User: I want to learn what makes a nanobody better against ribosome maturation factor RimM from Oscillibacter, a protein that helps bacteria assemble the small ribosomal subunit. Residues are numbered sequentially along each chain.
Target sequence: MKCEFVPVGRIVGVHGIRGELRVLPLEGGADFLSGFKTFYLDGQAAVPAACRVHKGMALLKLEGVEDRTAAEALRGKELLVRRGDARLPAGEYFDAELLGLDVYDGETGDCVGELVRVDRYPASKVYTVRGVKEFLVPAVKDAFILGVDLENNRMDIRMWEGLAE
Starting nanobody: QVKLEESGGGLVQAGGSLRLSCAASGSTSGIDEMGWFRQAPGKEREFVADIEWDDGETYYADSVKGRFTIYRDNYKNTVYLQMNSLKPEDTAVYYCNAQFFRIGKQYWGQGTQVTVSS

The predicted pose of the binder on its target:
Amino acid sequence: MKCEFVPVGRIVGVHGIRGELRVLPLEGGADFLSGFKTFYLDGQAAVPAACRVHKGMALLKLEGVEDRTAAEALRGKELLVRRGDARLPAGEYFDAELLGLDVYDGETGDCVGELVRVDRYPASKVYTVRGVKEFLVPAVKDAFILGVDLENNRMDIRMWEGLAE
Amino acid sequence: QVKLEESGGGLVQAGGSLRLSCAASGSTSGIDEMGWFRQAPGKEREFVADIEWDDGETYYADSVKGRFTIYRDNYKNTVYLQMNSLKPEDTAVYYCNAQFFRIGKQYWGQGTQVTVSS
């Protein structure tokens, strides 16, 4: 686990004329973003003045971003937080924490590869595991993802006939 | 993909009026906002006005408040900018913009020239 900072939102637009940012949450819901005292943009600290939910996104006011022109300049940027400032529900992990895990077949104990990519879709996540070949694993707890042990750099999965085709 | 077509620009004397139109076509389901920006020669593009598509809430740059009115046609996926009491400072290319916040995309029109002579 080498992630000091993790992305939690992406600035996708601007709301109004007073510098409010429209932030699409990358983890959890928009409410998750309201719990942080400091964000980081391009390595610079960004202090929230207010954060509220609006139509499934966060409307985020940052200190020093006071008009629409200043807010528009931030479009496309990711908001990061220190990993130590973030709490996810038990058994949930940031994508960056999962990259590079050694992946094991939970039934045989054999290493089957390394997790090299996480792809997000509106209703699901899919992991790409690189072993002899690359294969896809649905990120579904208990059905396919049997355990994650970040301290030992390990993920256990349920291998199905066809996963490694 | 979304295509935005602006119209209504032209040459007008100070104090006059113009109405800009912007029609959205293509995959227009899910538009969150439409609006107008402008860019004068040698200057950065600046916000003029926008309108939230579902509830009609509007926002204006301070330089145009009271003179410009943005509104939409509920049936045509079209946004309008009524520009009254035009000043030479309003001279710019006006660009239509459409926002799709959920997919993180925005689209721009080709621009329409507004020239206000004194």
């Amino acid at each position: 686990m080498k992630c000091e900072f993790v992305p939690v939102g992406r600035i996708v637009g601007v709301h109004g004329i007073r510098g409010e940012l429209r932030v699409l949450p990358l983890e959890g819901g928009a409410d998750f973003l309201s719990g942080f005292k400091t964000f980081y943009l391009d390595g610079q600290a960004a202090v929230p003045a207010a954060c509220r939910v609006h139509k499934g996104m966060a409307l985020l006011k940052l200190e020093g971003v006071e008009d629409r022109t200043a807010a528009e300049a931030l479009r496309g940027k990711e908001l990061l937080v220190r990993r130590g400032d973030a709490r996810l529900p038990a058994g949930e992990y940031f994508d960056a924490e999962l990259l590079g895990l050694d992946v094991y077949d939970g039934e045989t104990g054999d290493c089957v590869g390394e997790l090299v990519r996480v792809d997000r879709y509106p209703a699901s996540k899919v992991y790409t595991v690189r072993g002899v070949k690359e294969f896809l694993v649905p990120a579904v707890k208990d059905a396919f993802i049997l355990g994650v042990d970040l301290e030992n750099n390990r993920m256990d999965i349920r291998m199905w006939e066809g996963l490694a085709e | 993909q979304v295509k935005l077509e602006e119209s209504g620009g032209g040459l007008v004397q100070a104090g006059g009026s113009l109405r800009l139109s912007c029609a959205a076509s293509g995959s227009t389901s899910g538009i969150d906002e439409m609006g107008w920006f402008r860019q004068a020669p040698g200057k950065e593009r600046e916000f003029v006005a926008d309108i939230e598509w579902d509830d009609g809430e509007t926002y204006y740059a301070d330089s145009v408040k009271g003179r410009f009115t943005i509104y939409r046609d509920n049936y045509k996926n079209t946004v309008y900018l009524q520009m009254n009491s035009l000043k030479p400072e309003d001279t710019a290319v006006y660009y239509c913009n459409a926002q799709f916040f959920r997919i993180g995309k925005q689209y721009w029109g080709q621009g329409t020239q507004v020239t206000v002579s004194s």
Where does the nanobody sit?

Advisor: It covers a patch rich in positive charge. The target's strands supply Val12, Gly13, Arg22, Leu24, His54 and Met57, its loops His15, Gly16, Ile17, Arg18, Lys55 and Arg75, and its helices Arg68 and Glu72. The nanobody answers with acids: Glu33 in CDR1 pairs with the target's Arg22, while in CDR2 Asp50 pairs with Arg68, Glu52 with Arg22 and Lys55, and Asp54 and Asp55 both with Lys55. Tyr59 lies against the target's His15 and Gly16, and Phe101 in CDR3 fills a spot beside Val12, Gly13, Arg22 and Met57. Everything here, shapes and binding changes alike, comes from a computational model, not from a laboratory measurement.

User: Start with CDR3. What happens with aspartate in place of Gln99 and alanine in place of Arg102?

Advisor: Predicted affinity is about the same, so the starting design stays the incumbent. Gln99 hydrogen-bonds to the target's Arg75, and Asp99 makes a salt bridge there instead. Arg102 hydrogen-bonds to the backbone of the target's Lys55, whereas Ala102 only grazes Leu24 and Met57. A gain at one position may be cancelling a loss at the other, but this pair can't show it.

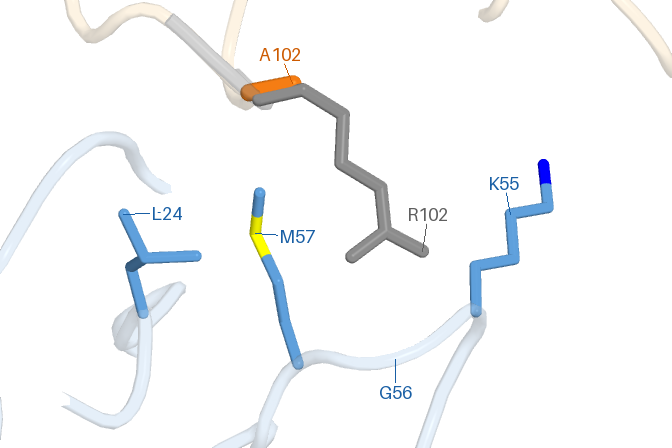
Alanine in place of Arg102, with the old side chain in gray, the new one in orange and the target's Leu24, Lys55, Gly56 and Met57 in blue. Here and below, any dashes link polar atoms that lie close in one sampled model; the discussion ignores those that don't recur across predictions.

User: Then take the first change alone: aspartate in place of Gln99, with Arg102 kept.

Advisor: This variant ranks better in the prediction and becomes the incumbent. The hydrogen bond from Gln99 to the target's Arg75 gives way to a salt bridge from Asp99. A negative side chain probably suits that arginine better than a neutral one. It also suggests that losing Arg102 carries a cost in the earlier pair.

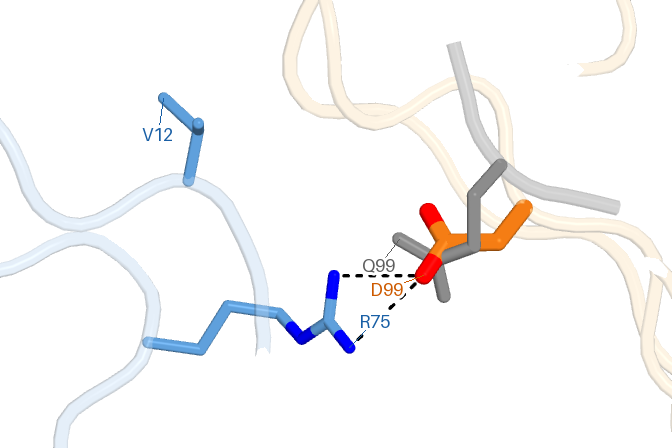
Aspartate in place of Gln99, shown with the target's Val12 and Arg75.

User: Keeping Asp99 in mind, what about histidine in place of it, together with leucine in place of Phe101?

Advisor: The pair is predicted to be severely damaging, and the incumbent stands. In the incumbent, Asp99 holds the target's Arg75 and Phe101 rests on Arg22 and Met57. With both replaced, the model no longer places the nanobody reliably, so there are no new contacts to interpret. Histidine lacks aspartate's negative charge, which may matter beside Arg75, but the blame can't be divided between the two changes.

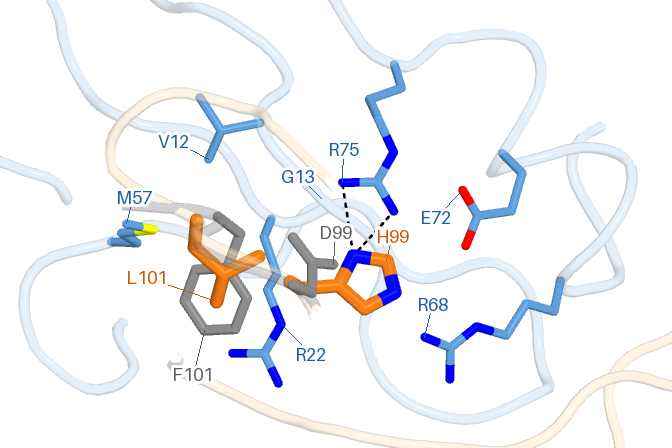
Histidine in place of Asp99 and leucine in place of Phe101, with the target's Val12, Gly13, Arg22, Met57, Arg68, Glu72 and Arg75.

User: Suppose position 101 stays aromatic but gets bigger, with tryptophan in place of Phe101.

Advisor: That is predicted to be tolerated, with no real change in affinity, so the incumbent is kept. Phe101 sits on the target's Arg22 and Met57; Trp101 covers those and also reaches Val12 and Lys55. Glu33 gains a salt bridge with the target's Arg68, but Tyr59 loses a hydrogen bond to His15 and Arg102 loses its bond to the backbone of Lys55. The wider aromatic surface seems to be offset by those losses.

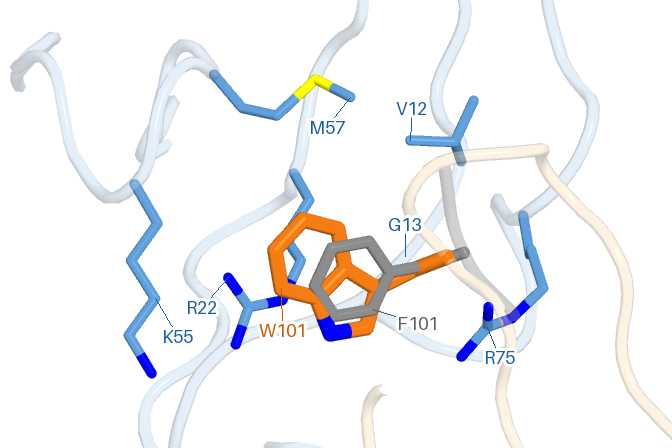
Tryptophan in place of Phe101, beside the target's Val12, Gly13, Arg22, Lys55, Met57 and Arg75.

User: Next, two acids go: asparagine in place of Asp55 in CDR2 and phenylalanine in place of Asp99 in CDR3.

Advisor: Predicted affinity is far lower, and the incumbent remains. Before the changes, Asp55 pairs with the target's Lys55 and Asp99 with its Arg75. Afterwards the model offers no dependable placement for either new residue. Both changes remove a negative charge facing a positive one, a likely reason for the drop, though their separate shares are unknown.

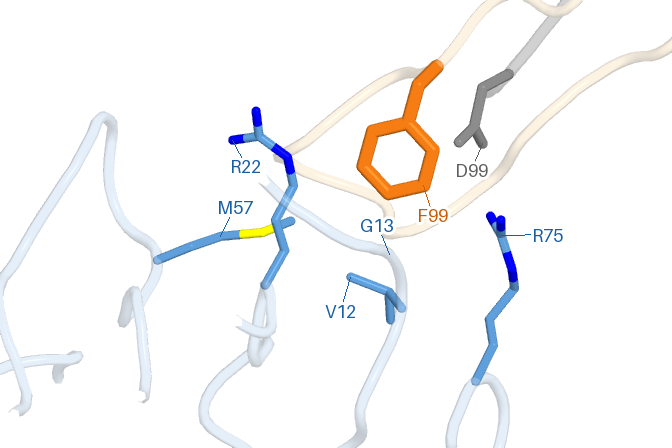
Phenylalanine in place of Asp99, with the target's Val12, Gly13, Arg22, Met57 and Arg75.

User: What if the charge at 55 is kept, with glutamate in place of Asp55, while arginine goes in place of Tyr59?

Advisor: This variant falls far behind in the prediction, so nothing is carried forward. Asp55's salt bridge with the target's Lys55 shrinks to a glancing contact from Glu55. Tyr59 covers the target's His15 and Gly16 and hydrogen-bonds to His15; Arg59 keeps only Gly16 and comes near Arg22. Salt bridges from Glu52 to Arg22 and from Asp54 to Lys55 disappear too. Putting a positive charge near the target's arginine is a plausible cause, but the longer acid at 55 isn't cleared.

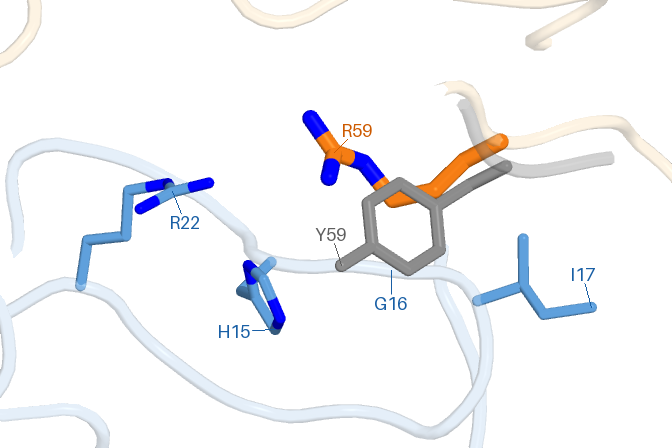
Arginine in place of Tyr59, near the target's His15, Gly16, Ile17 and Arg22.

User: Now consider leucine in place of Glu33 in CDR1, with isoleucine in place of Thr58 in CDR2.

Advisor: The pair is predicted to be advantageous, and it becomes the incumbent. That is surprising from the contacts, because Glu33's salt bridge with the target's Arg22 is replaced by only a light touch from Leu33. Neither Thr58 nor Ile58 has a steady contact with the target. Nearby, a hydrogen bond to His15 passes from Tyr59 to Glu57. These contacts don't explain the gain, nor do they show which change brings it.

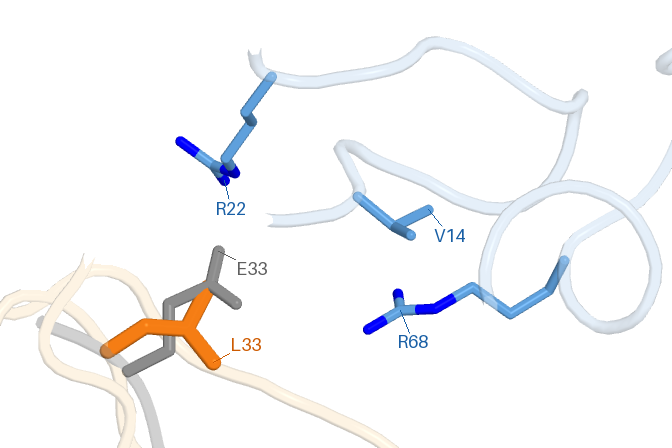
Leucine in place of Glu33, with the target's Val14, Arg22 and Arg68.

User: Back to CDR3: tyrosine in place of Gln106?

Advisor: Predicted affinity barely moves, so the incumbent holds. Gln106 both hydrogen-bonds to the target's Arg75 and lies against it. Tyr106 keeps the second contact and loses the first. The aromatic ring's larger surface may make up for the missing hydrogen bond.

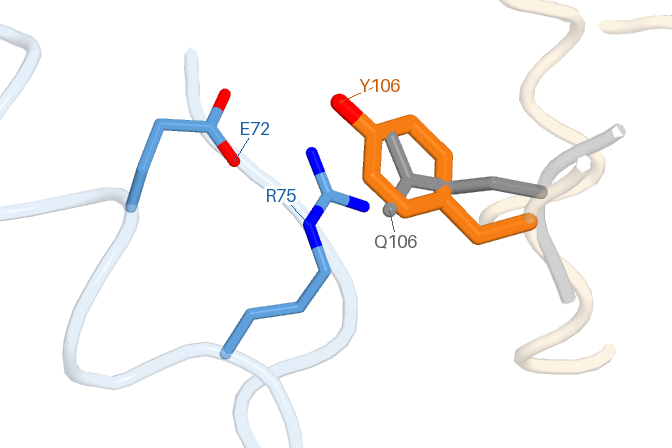
Tyrosine in place of Gln106, beside the target's Glu72 and Arg75.

User: And two changes in CDR2, arginine in place of Asp50 and leucine in place of Tyr59?

Advisor: They are predicted to be severely damaging together, and the incumbent is unchanged. Asp50 forms a salt bridge with the target's Arg68, and Tyr59 covers His15 and Gly16. The model finds no trustworthy placement for the replacements. Reversing the charge opposite Arg68 would be expected to hurt, but the variant doesn't separate that from the loss of the tyrosine.

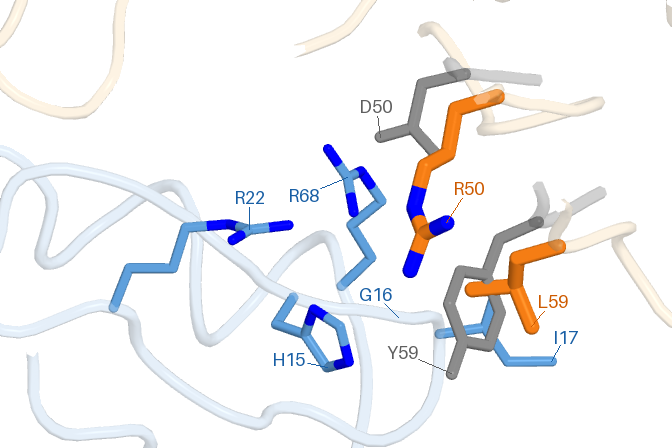
Arginine in place of Asp50 and leucine in place of Tyr59, with the target's His15, Gly16, Ile17, Arg22 and Arg68.

User: Could the acid return to CDR1, as glutamate in place of Leu33, alongside serine in place of Glu57?

Advisor: This variant ranks worse in the prediction, and Leu33 and Glu57 stay. Glu33 does recover the salt bridge with the target's Arg22 that Leu33 lacks. Ser57, however, has no steady contact where Glu57 hydrogen-bonds to His15, although Glu52 picks up a bond to that histidine. Losing the acid at 57 may outweigh the recovered pair, but the two effects aren't isolated.

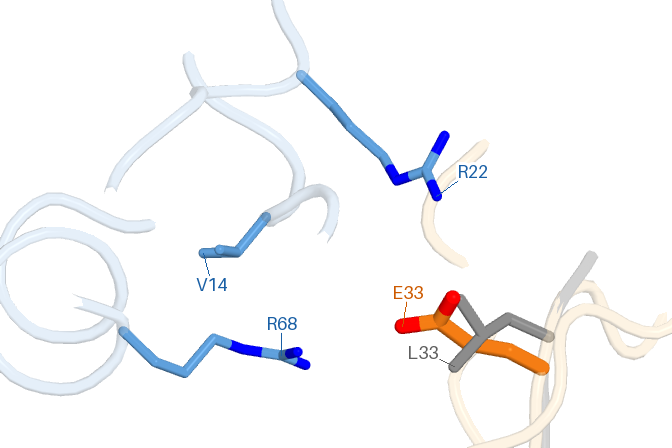
Glutamate in place of Leu33, with the target's Val14, Arg22 and Arg68.

User: Try methionine in place of Leu33, then, with aspartate in place of Glu52.

Advisor: The model sees essentially no difference, so the incumbent is retained. Met33 touches the target's Arg22 as lightly as Leu33 does. Glu52 has salt bridges with the target's Arg22 and Lys55, which the shorter Asp52 reduces to slight contacts, while Arg102 settles against Met57. The contacts don't make clear why weakening those salt bridges costs nothing overall.

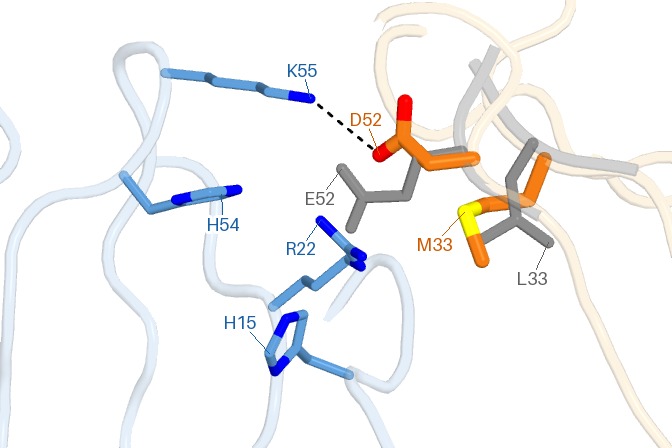
Methionine in place of Leu33 and aspartate in place of Glu52, with the target's His15, Arg22, His54 and Lys55.

User: How about moving the bulk within CDR3: glycine in place of Phe101 and leucine in place of Gly104?

Advisor: It comes out behind in the prediction, and the incumbent is kept. Phe101 covers the target's Val12, Gly13, Arg22 and Met57; Gly101 has only a faint contact with Val12. Leu104 gains Val12 and Gly76, where Gly104 has no steady contact. Other CDR2 contacts with His54, Lys55 and His15 appear, though Glu57 drops its bond to His15. The new leucine probably doesn't replace the aromatic surface that is lost.

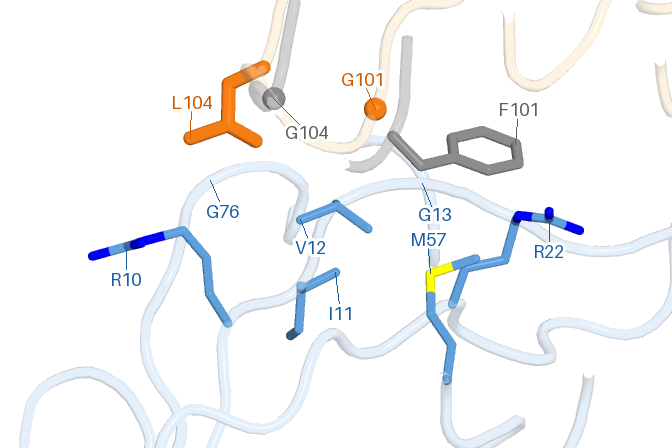
Glycine in place of Phe101 and leucine in place of Gly104, with the target's Arg10, Ile11, Val12, Gly13, Arg22, Met57 and Gly76.

User: Can the CDR2 acids trade lengths, with glutamate in place of Asp54 and aspartate in place of Glu57?

Advisor: Predicted affinity is lower, so neither change is carried forward. Asp54 lies against the target's Lys55 and forms a salt bridge with it, but Glu54 has no steady contact. Glu57's hydrogen bond to His15 becomes a faint touch on His54 and Lys55 from Asp57, even as Tyr59 gains a bond to His15. The charges are all still there, so side-chain length appears to matter in at least one of these places.

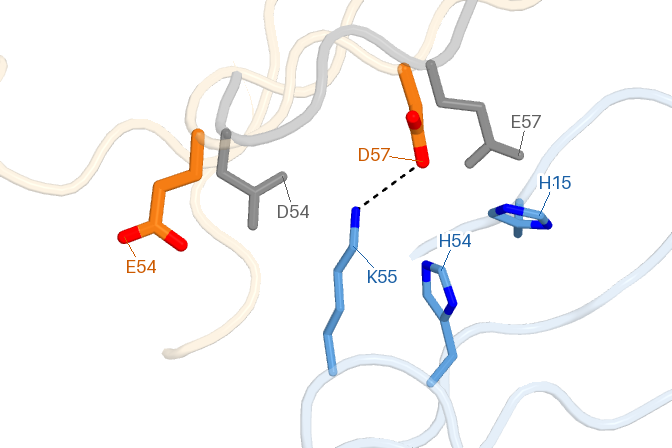
Glutamate in place of Asp54 and aspartate in place of Glu57, with the target's His15, His54 and Lys55.

User: What about phenylalanine in place of Tyr59, combined with arginine in place of Gln106?

Advisor: This variant ranks better in the prediction and becomes the incumbent. Phe59 covers the target's His15 and Gly16 just as Tyr59 does. Gln106 bonds to and rests on Arg75; Arg106 still rests there, despite the like charge, and adds a salt bridge with Glu72. That new pairing of opposite charges is a likely contributor, but the changes come together, so the credit stays shared.

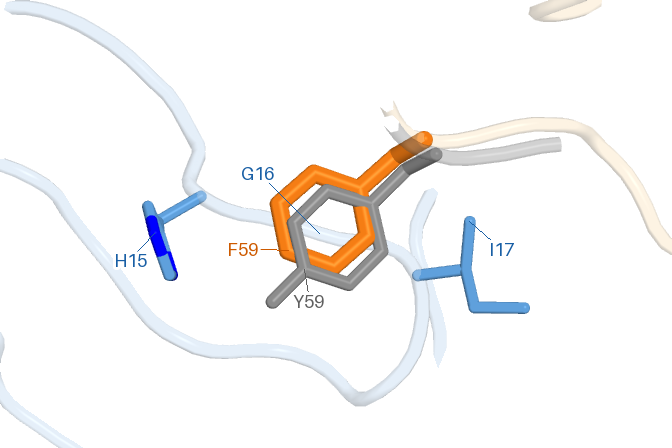
Phenylalanine in place of Tyr59, with the target's His15, Gly16 and Ile17.

User: From there, asparagine in place of Asp55 and leucine in place of Phe59?

Advisor: The pair is predicted to be damaging, and the incumbent stays. Asp55's salt bridge with the target's Lys55 becomes mere surface contact from Asn55. Phe59 covers His15 and Gly16, while Leu59 keeps only His15. Glu52 gains a hydrogen bond to His54 and Arg102 a contact with Leu24, but Arg106 now sits near the like-charged Arg68. Lost charge and lost aromatic surface could each contribute.

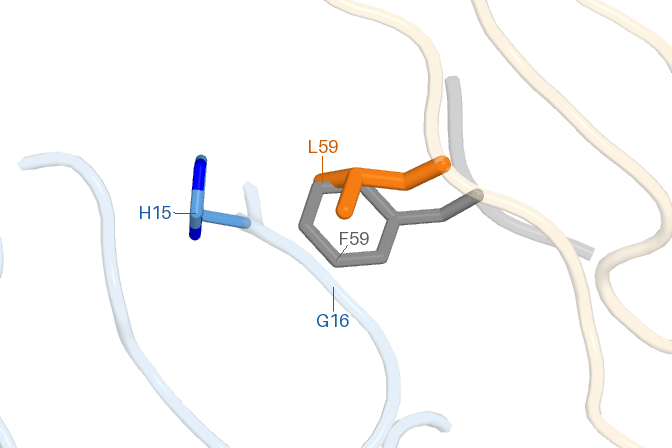
Leucine in place of Phe59 in the paired variant, with the target's His15 and Gly16.

User: Then isolate one of them: leucine in place of Phe59, with Asp55 kept.

Advisor: Alone, it still ranks worse in the prediction, and Phe59 is retained. Leu59 touches the same two target residues, His15 and Gly16, and Asp54 even gains surface contact with Lys55. The contact list therefore doesn't show the loss. A plausible reading is that leucine, lacking an aromatic ring, suits this spot less well. It may account for part of the paired variant's drop, leaving the share of Asp55 open.

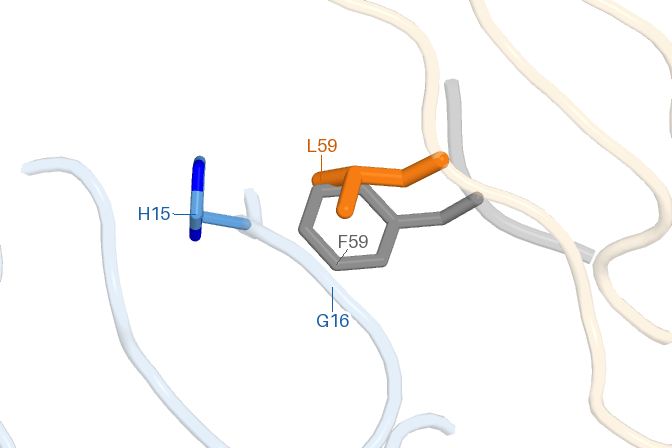
Leucine in place of Phe59 as a single change, with the target's His15 and Gly16.

User: Which design stands as the overall best, and what does it carry?

Advisor: It is the variant with Phe59 and Arg106, which also carries Leu33, Ile58 and Asp99. Its predicted affinity is far higher than the starting design's, and the model places its interface with confidence.
Best design: QVKLEESGGGLVQAGGSLRLSCAASGSTSGIDLMGWFRQAPGKEREFVADIEWDDGEIFYADSVKGRFTIYRDNYKNTVYLQMNSLKPEDTAVYYCNADFFRIGKRYWGQGTQVTVSS

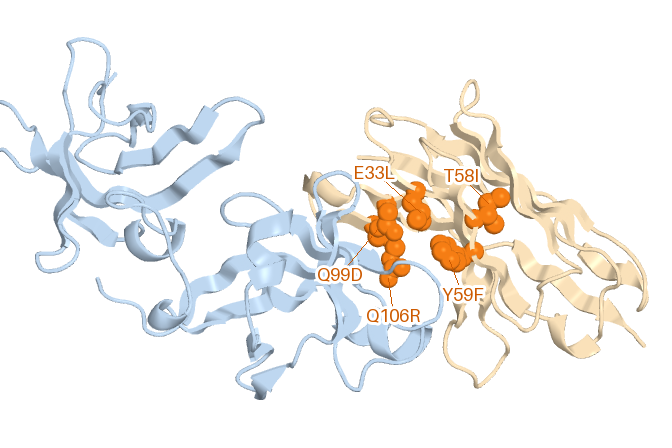
The whole complex, with the target in pale blue, the nanobody in pale orange and the side chains that differ from the start as orange spheres.

User: So what does this target want from a binder?

Advisor: Above all, the predictions favor acids facing its positive patch. Asp50 meets the target's Arg68, Glu52 meets Arg22 and Lys55, Asp54 and Asp55 meet Lys55, and Asp99 meets Arg75. Only the gain from Asp99 is isolated. Variants that neutralize, reverse or lengthen acids at 50, 54, 55 or 99 all fall behind, but always with a second change. Position 52 looks more forgiving, since aspartate is tolerated there alongside Met33.

Not every acid helps: leucine at 33 belongs to a better-ranked pair despite giving up a salt bridge. Glu57, which bonds to His15, seems worth keeping, though its replacements are never tested alone.

Two places favor aromatic rings. Position 59 wants phenylalanine or tyrosine against His15 and Gly16; leucine is worse even alone, and arginine fails in company. Position 101 accepts phenylalanine or tryptophan beside Arg22 and Met57, while variants with leucine or glycine there do worse, again in pairs. At 106, arginine can reach the target's lone acid here, Glu72, and tyrosine is tolerated. Arg102 is probably best left alone.

What to avoid, then, is positive charge facing the target's arginines without an acid in reach, loss of the aromatic surface at 59 or 101, and the assumption that one acid can stand in for another of different length.